Mutating a nanobody against ribosomal protein L22

The target is 50S ribosomal protein L22 from the Patescibacteria group.

Target sequence: MFKESVYNDKNIQISPRKLRLLVETSKKLTVLSALSKLKFTNTKSARVLVKAIETAIATAKNNYNLIPETLKFTSFIVNEGPKTKRTDKSHGSRFARGIIIRRHSRLNMTVKGQIK

Starting nanobody sequence: QLQLVETGGGLVKPGGSLRLSCVVSGFTSSSYRSAWVRQAPGKELEWVSSIHPSDGKTYYEDSVKGRFTISTDNAKNTLYLQMSSLKPEDTAVYYCAREIGELLAYLYWGQGTQVTVSS

Predicted starting complex, target first:
Amino acid sequence: MFKESVYNDKNIQISPRKLRLLVETSKKLTVLSALSKLKFTNTKSARVLVKAIETAIATAKNNYNLIPETLKFTSFIVNEGPKTKRTDKSHGSRFARGIIIRRHSRLNMTVKGQIK
Amino acid sequence: QLQLVETGGGLVKPGGSLRLSCVVSGFTSSSYRSAWVRQAPGKELEWVSSIHPSDGKTYYEDSVKGRFTISTDNAKNTLYLQMSSLKPEDTAVYYCAREIGELLAYLYWGQGTQVTVSS
Repeated sequence: MFKESVYNDKNIQISPRKLRLLVETSKKLTVLSALSKLKFTNTKSARVLVKAIETAIATAKNNYNLIPETLKFTSFIVNEGPKTKRTDKSHGSRFARGIIIRRHSRLNMTVKGQIK
Repeated sequence: QLQLVETGGGLVKPGGSLRLSCVVSGFTSSSYRSAWVRQAPGKELEWVSSIHPSDGKTYYEDSVKGRFTISTDNAKNTLYLQMSSLKPEDTAVYYCAREIGELLAYLYWGQGTQVTVSS
């Protein structure tokens, strides 16, 4: 018997481009293999994904009684999230300095595994 | 679409030798750093060796220095690991991994090849 577990994060402070590069290669692996390789990589983007995957595994195991070793990704998608605008105030008026735009990401992940 | 395929693993007695190969296909850049990474049963991934494409410099984990040699054949897009004086503690799945230079992250991994050193 198989069951799915869903994970969503609507506001990750990493650009979609950077995060998507890691997601596209990781989604081809089993969930535990992806976790191991992302922990080894250990960049800021990789650590965000490690945290998300660990949360998804915990939910799958504790809430749905799934076997972690059987978990596979059924979806793993990065979309554009909200943008944060900041005015640089260090050297004059806002008009003269421009606006800093920080891109954020939305992460959607579904994992599927066997019930114990 | 970058793909890496490892071959050359097998069963070998202590003191023996093996040569691992990793064929890289798809989009590649000569600026990407390449590495061998291994995972023994029940252990975390361990970096073994790397080669930097810009200057060809090679680097080794202390326990394999003098026994393992990393090299490349750019004409064949192939990464090699020559292993000699193999020990039982070298038993692991060996992965070929490729770094994307601007991200300094190992994004591309092969499926791995098993090396077993046993009497």

Every structure and outcome here is computed from a predicted interface rather than measured.

What happens if the nanobody's third binding loop, CDR3, takes Ala105 to Thr and Leu107 to His? The variant ranks far lower than the start, which remains the running best. Leu107 originally rests against the target's Leu21 and Leu22 and makes a backbone hydrogen bond to its Thr25, while Ala105 only grazes target Thr41 and Thr43. Polar histidine may suit those leucines poorly, but the model cannot place the variant reliably, so its contacts are unknown.

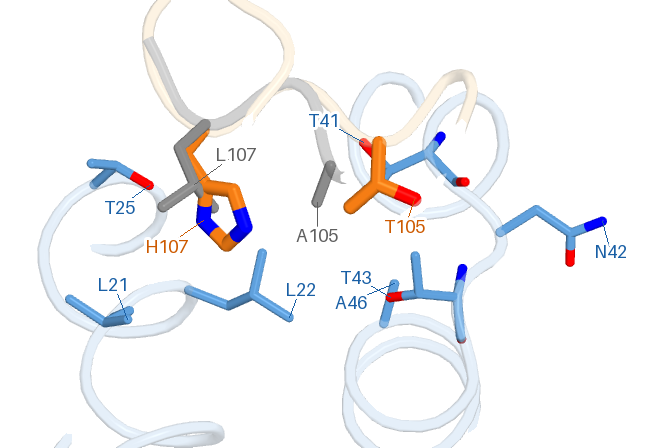
Leu107 to His and Ala105 to Thr are overlaid on the earlier pose, old side chains gray and new ones orange, with target Leu21, Leu22, Thr25, Thr41 and Thr43 in blue. Only one of the repeated predictions is pictured each time, with dashes for its possible hydrogen bonds; the description keeps to bonds found in a majority of the models.

What about Tyr106 to Asn, alone in the same loop? This step underperforms by a wide margin in silico. The binder's tyrosine lies against target Phe40, and with asparagine no dependable pose emerges. A small amide probably cannot replace the broad surface of an aromatic ring.

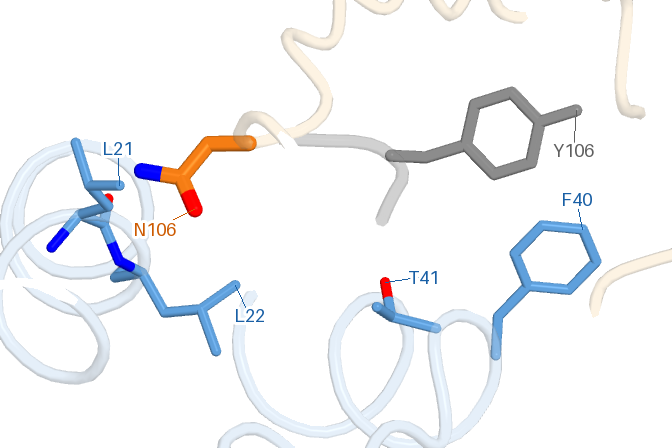
Tyr106 to Asn is overlaid on the earlier pose near target Phe40 and Thr41.

How does Tyr106 to Asp fare together with Leu107 to Val? By the model, this variant is much less likely to bind. Its placement is uncertain, but a charge replaces the ring that met target Phe40, and a shorter side chain replaces the one that reached target Leu21 and Leu22. Either could be costly.

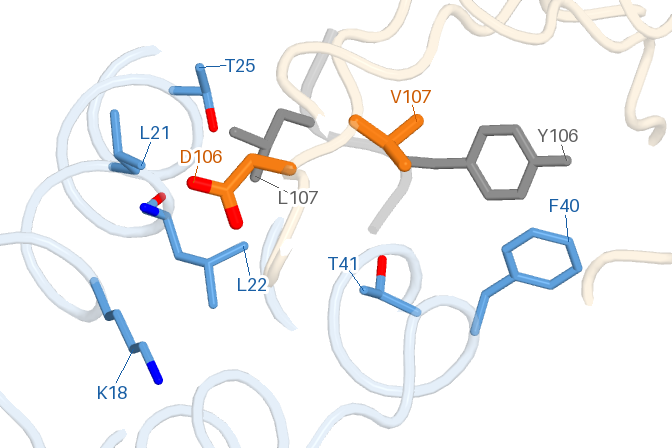
Tyr106 to Asp and Leu107 to Val are superimposed on the earlier pose beside target Leu21, Leu22, Thr25 and Phe40.

Suppose Ala105 to Thr joins Tyr106 to Asp and Leu107 to Val? The design again ranks far below the running best. Threonine offers a hydroxyl near target Thr41 and Thr43, yet no trustworthy pose results, and nothing suggests that it offsets the other two mutations.

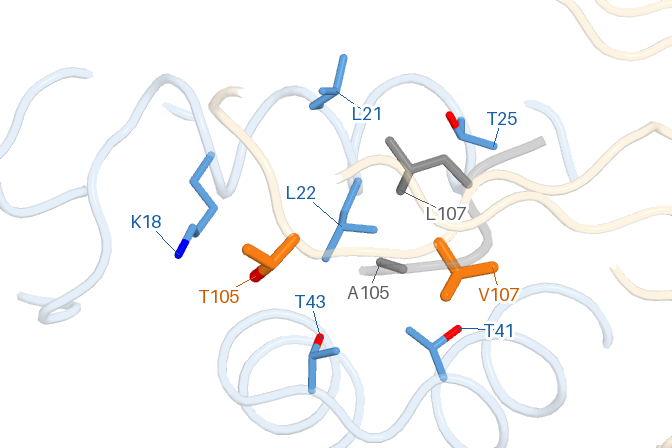
Leu107 to Val and Ala105 to Thr appear with target Leu21, Leu22, Thr25, Thr41 and Thr43.

What follows from Ser31 to Ile in CDR1, paired with Ala105 to Ile? Binding is predicted to be weaker. Ser31 has no lasting contact with the target, and Ala105 merely brushes target Thr41 and Thr43. The variant cannot be positioned with confidence, and these sparse contacts do not explain the decline.

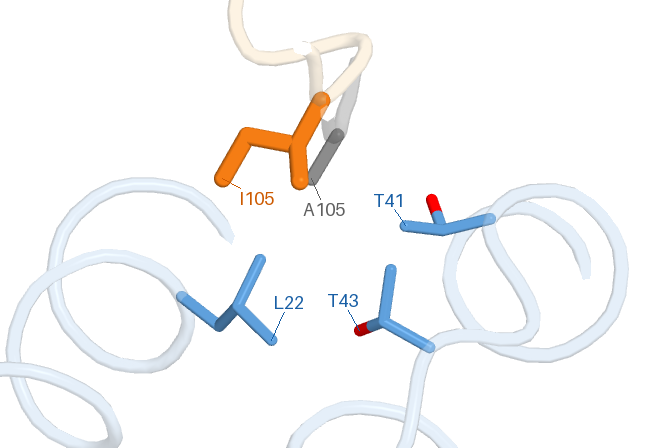
Ala105 to Ile is shown beside target Leu22, Thr41 and Thr43.

How do Ala105 to His, Tyr106 to Phe and Tyr108 to Asn act together? They rank far lower. Phenylalanine keeps a ring where the binder met target Phe40, but histidine adds bulk next door and asparagine removes the ring that leaned on target Thr25. The new geometry is unresolved, and no single mutation can be blamed.

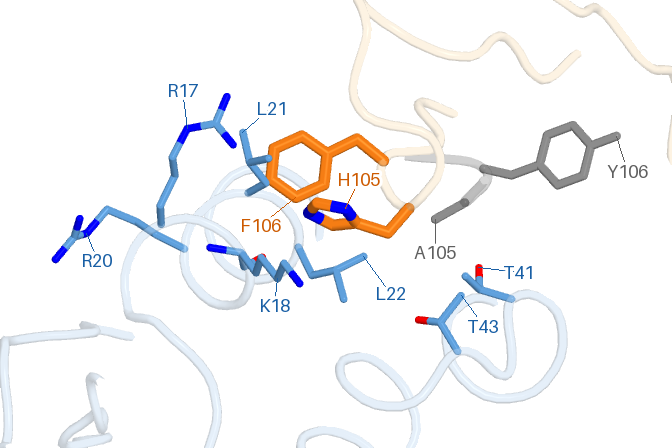
Ala105 to His and Tyr106 to Phe are overlaid on the earlier pose among target Arg17, Lys18, Leu21, Leu22, Thr41 and Thr43.

And Ser29 to Phe in CDR1, with Ala105 to Ile and Leu107 to Val? This combination underperforms in silico. Ser29 makes no consistent target contact, so added bulk near target Thr41 or a shorter reach toward target Leu21 and Leu22 may matter more. Without a reliable pose, that remains a guess.

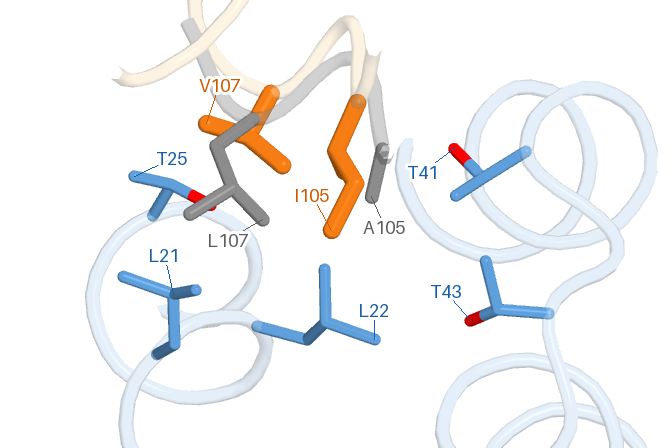
Leu107 to Val and Ala105 to Ile are drawn with target Leu21, Leu22, Thr25, Thr41 and Thr43.

What if the loop takes Ala105 to Phe and Tyr106 to Ile? The model finds it less likely to bind. In effect, an aromatic ring moves from the position touching target Phe40 to one that only skims target Thr41 and Thr43. No clear pose emerges, but the result suggests that the location of hydrophobic bulk matters.

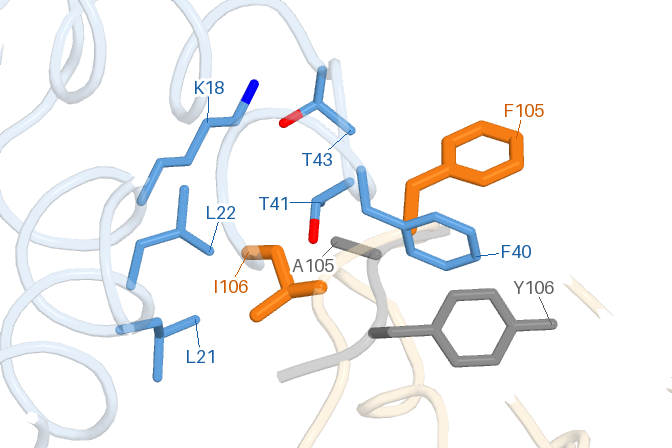
Tyr106 to Ile and Ala105 to Phe are superimposed on the earlier pose near target Phe40, Thr41 and Thr43.

Where do Ala105 to Ile, Tyr106 to Asn and Leu107 to Val leave the design? It ranks far below the start. The side chains that met target Phe40, Leu21 and Leu22 are replaced, and the binder's placement becomes uncertain. Asn106 causes a large drop by itself, so it could be enough to account for this one.

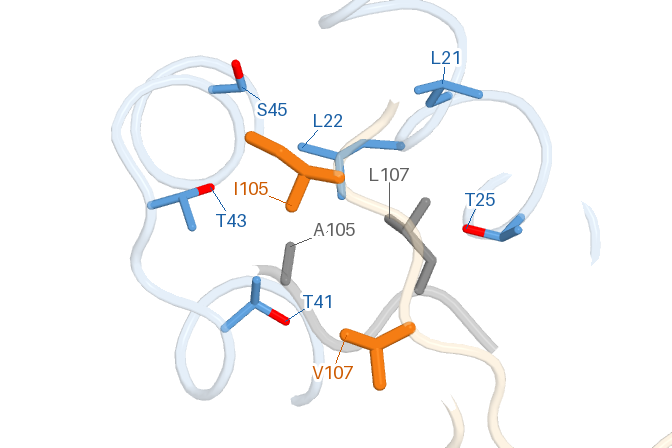
Leu107 to Val and Ala105 to Ile are overlaid on the earlier pose with target Leu21, Leu22, Thr25, Thr41 and Thr43.

What does Ala105 to Val do alone? It ranks about level with the start and is not carried forward. Valine settles against target Thr41, which alanine only grazed. There seems to be room for a small branched side chain, though the closer contact brings no clear advantage.

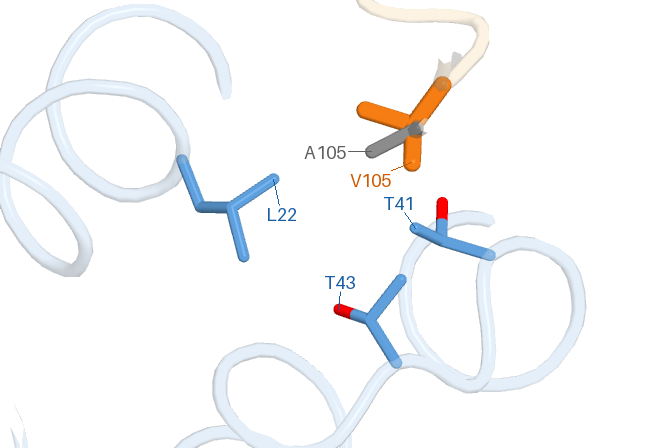
Ala105 to Val appears beside target Leu22, Thr41 and Thr43.

What about Ile100 to Asp, earlier in CDR3? This step outperforms the start in silico and becomes the running best. Isoleucine had no stable target contact, and aspartate only brushes target Leu21, so the gains appear elsewhere. Binder Glu102 forms a salt bridge with target Arg17, binder Leu103 meets target Lys18, and binder Tyr106 makes a backbone hydrogen bond to target Thr41. Aspartate may favor a loop shape that presents these neighbors better, and its charge may suit the basic target helix nearby.

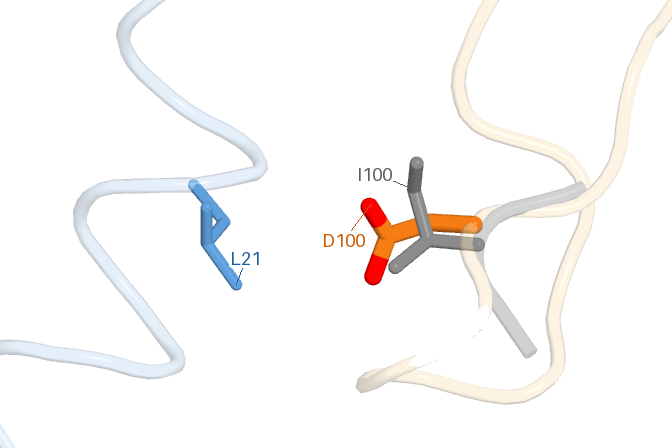
Ile100 to Asp is shown with target Leu21.

With Asp100 in place, what comes of Glu102 to Ile, Tyr106 to Met and Tyr108 to Gln? Predicted binding is much weaker. The binder gives up the charge paired with target Arg17 and the rings lying against target Phe40 and Thr25. Any of these losses could contribute, and the model offers no firm pose to tell them apart.

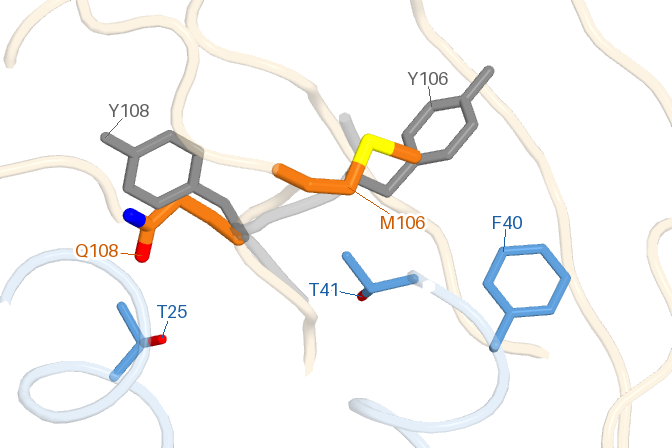
Tyr106 to Met and Tyr108 to Gln are overlaid on the earlier pose beside target Thr25, Phe40 and Thr41.

How do Tyr106 to Asp and Leu107 to Val behave alongside Asp100? As before, the pair ranks far lower. In the running best, these positions cover target Phe40, Leu21, Leu22 and Thr25, whereas the variant has no convincing placement. Asp100 apparently cannot compensate for losing so much nonpolar surface.

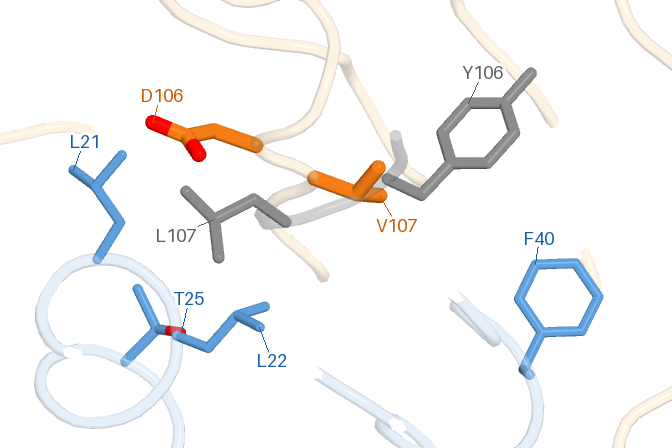
Leu107 to Val and Tyr106 to Asp are superimposed on the earlier pose with target Leu21, Leu22, Thr25 and Phe40.

Suppose the mutations are Tyr106 to Phe, Leu107 to Pro and Tyr108 to Val? The variant underperforms heavily in silico, and its contacts cannot be assigned. Proline constrains the backbone where leucine met target Leu21, Leu22 and Thr25, while valine removes the neighboring ring from that same threonine. A distorted loop is a plausible cause.

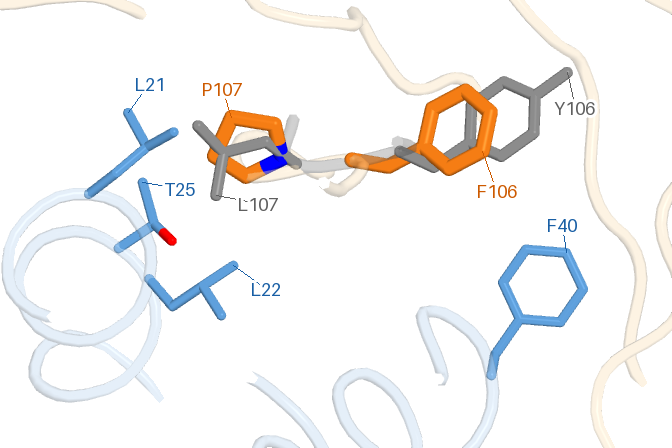
Leu107 to Pro and Tyr106 to Phe are drawn near target Leu21, Leu22, Thr25 and Phe40.

What is the effect of Leu103 to Tyr with Ala105 to Asp? The design ranks lower than the running best. Leu103 lay against target Lys18, Leu21 and Leu22, whereas tyrosine lies against target Arg17, Lys18 and Leu21 and hydrogen bonds to the arginine. Asp105 presses on target Leu22, Thr41 and Thr43 and hydrogen bonds to Thr43, but binder Tyr106 loses its backbone bond to Thr41. That loss, or the cost of placing a charge against a leucine, may outweigh the new bonds.

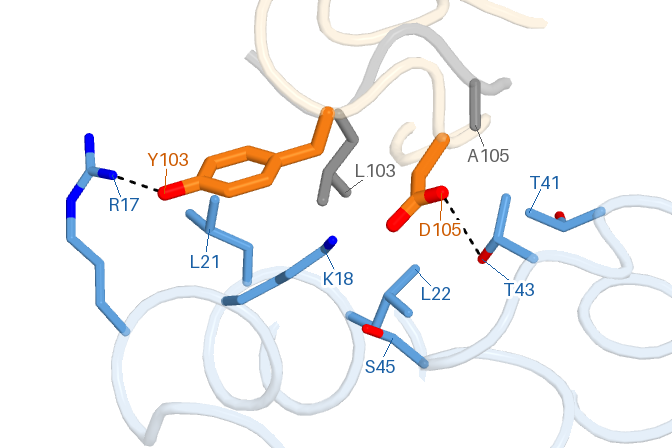
Leu103 to Tyr and Ala105 to Asp appear with target Arg17, Lys18, Leu21, Leu22, Thr41 and Thr43.

How does Gly101 to Glu fare with Tyr106 to Phe? The pair is predicted to bind more tightly, and both mutations enter the running best. Neither residue at 101 holds a contact with the target. Phe106 keeps the backbone hydrogen bond to target Thr41 but loses tyrosine's packing against target Phe40, so the contacts do not explain the gain. Glutamate might restrain the loop or complement the target's positive charge, though its effect is not isolated.

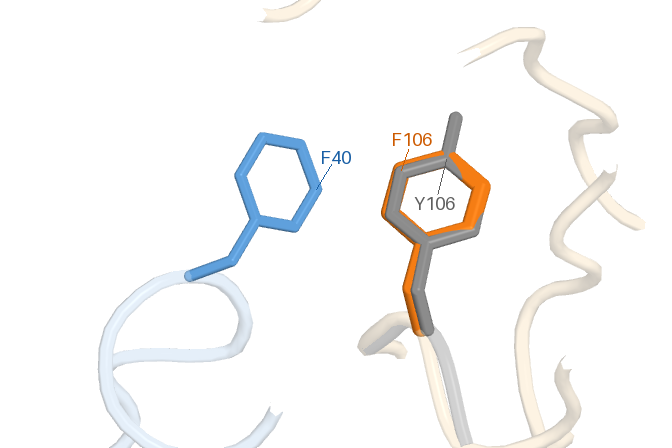
Tyr106 to Phe is shown beside target Phe40.

From there, what happens with Phe106 to Leu, Leu107 to Tyr and Tyr108 to Phe? By the model, binding becomes far less likely. Tyrosine may be too large for the place leucine occupied against target Leu21, Leu22 and Thr25. However, position 106 also loses its ring and position 108 its hydroxyl, and the pose is too uncertain to separate these effects.

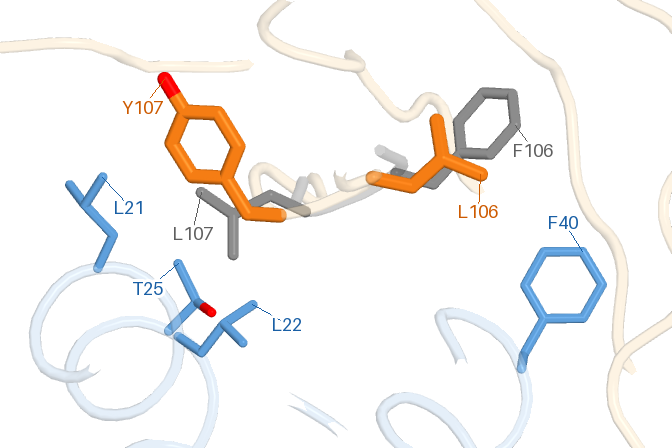
Leu107 to Tyr and Phe106 to Leu are drawn with target Leu21, Leu22, Thr25 and Phe40.

And Leu104 to Lys, Phe106 to Tyr and Leu107 to Ile? This step ranks higher, and all three are carried forward. Position 104 makes no sustained target contact before or after. Tyr106 regains target Phe40 while keeping the backbone bond to target Thr41. Ile107 covers target Leu21, Leu22 and Thr25 as leucine did, and adds a backbone hydrogen bond to Thr25 like the one in the starting design. Isoleucine's similar size and different branching may seat the loop well, but the credit belongs to the set.

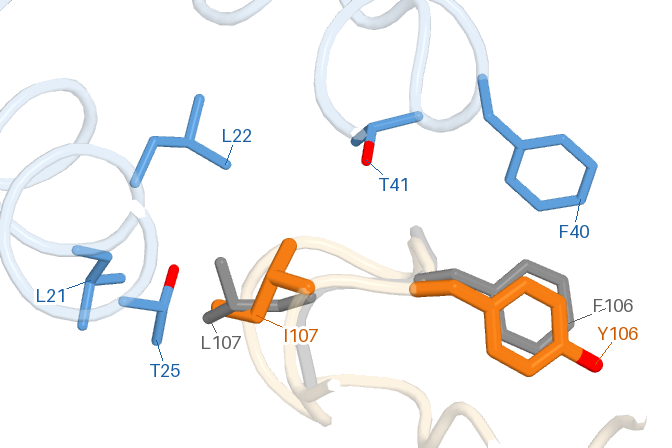
Leu107 to Ile and Phe106 to Tyr appear among target Leu21, Leu22, Thr25, Phe40 and Thr41.

What does Tyr106 to Asn do in this setting? It greatly underperforms in silico, so tyrosine stays. Asparagine loses both the contact with target Phe40 and the backbone bond to target Thr41, and only skims target Leu21, Leu22 and Thr25. The ring seems to help hold this stretch of backbone in place.

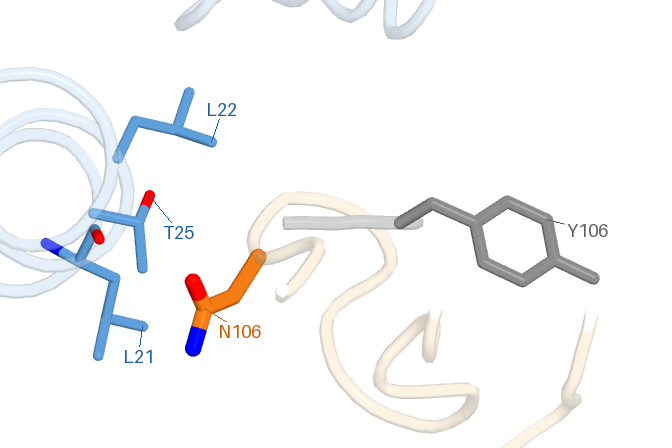
Tyr106 to Asn is shown near target Leu21, Leu22 and Thr25, with the old binder overlaid on the new pose.

The best design overall carries Ile100 to Asp, Gly101 to Glu, Leu104 to Lys and Leu107 to Ile. It ranks far higher than the start, and its interface is predicted with confidence.

Final nanobody sequence: QLQLVETGGGLVKPGGSLRLSCVVSGFTSSSYRSAWVRQAPGKELEWVSSIHPSDGKTYYEDSVKGRFTISTDNAKNTLYLQMSSLKPEDTAVYYCAREDEELKAYIYWGQGTQVTVSS

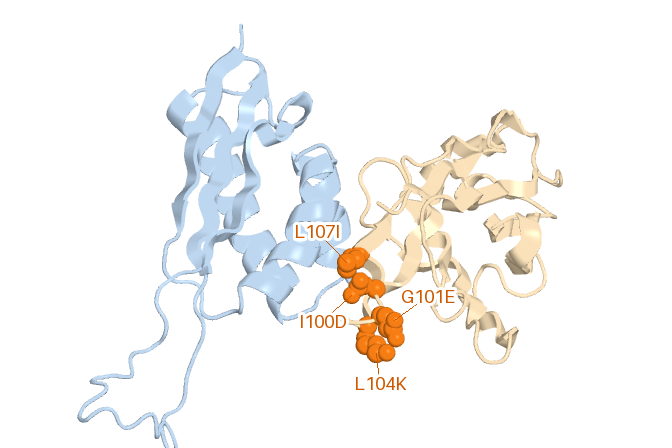
The whole final complex shows the target in pale blue and the binder in pale orange, with side chains that differ from the start as orange spheres.

What, then, does this target want from a binder? The predictions favor a hydrophobic and aromatic surface around target Phe40, supplied by the nanobody's framework residues Val37, Leu45, Trp47 and Trp109 together with Tyr106. Binder Leu45, Tyr95 and Trp109 also meet target Lys37. These framework positions are never varied, so their role is inferred from contacts alone.

In CDR3, the predictions favor an aromatic residue at 106, tyrosine or phenylalanine, with a backbone hydrogen bond to target Thr41. Along the target helix bearing Leu21, Leu22 and Thr25, they favor leucine at 103, isoleucine or leucine at 107 and tyrosine at 108, with Glu102 pairing with target Arg17. Aspartate is preferred to isoleucine at 100 despite hardly touching the target, and alanine or valine serves at 105. Glu101 and Lys104 are supported only as parts of combinations.

The clearest thing to avoid is asparagine at binder position 106, which sharply weakens predicted binding in both settings where it is tried alone. Other nonaromatic residues there, valine, proline, histidine or tyrosine at 107, and bulky or polar residues at 105 also appear only in lower-ranking designs, though always alongside other mutations.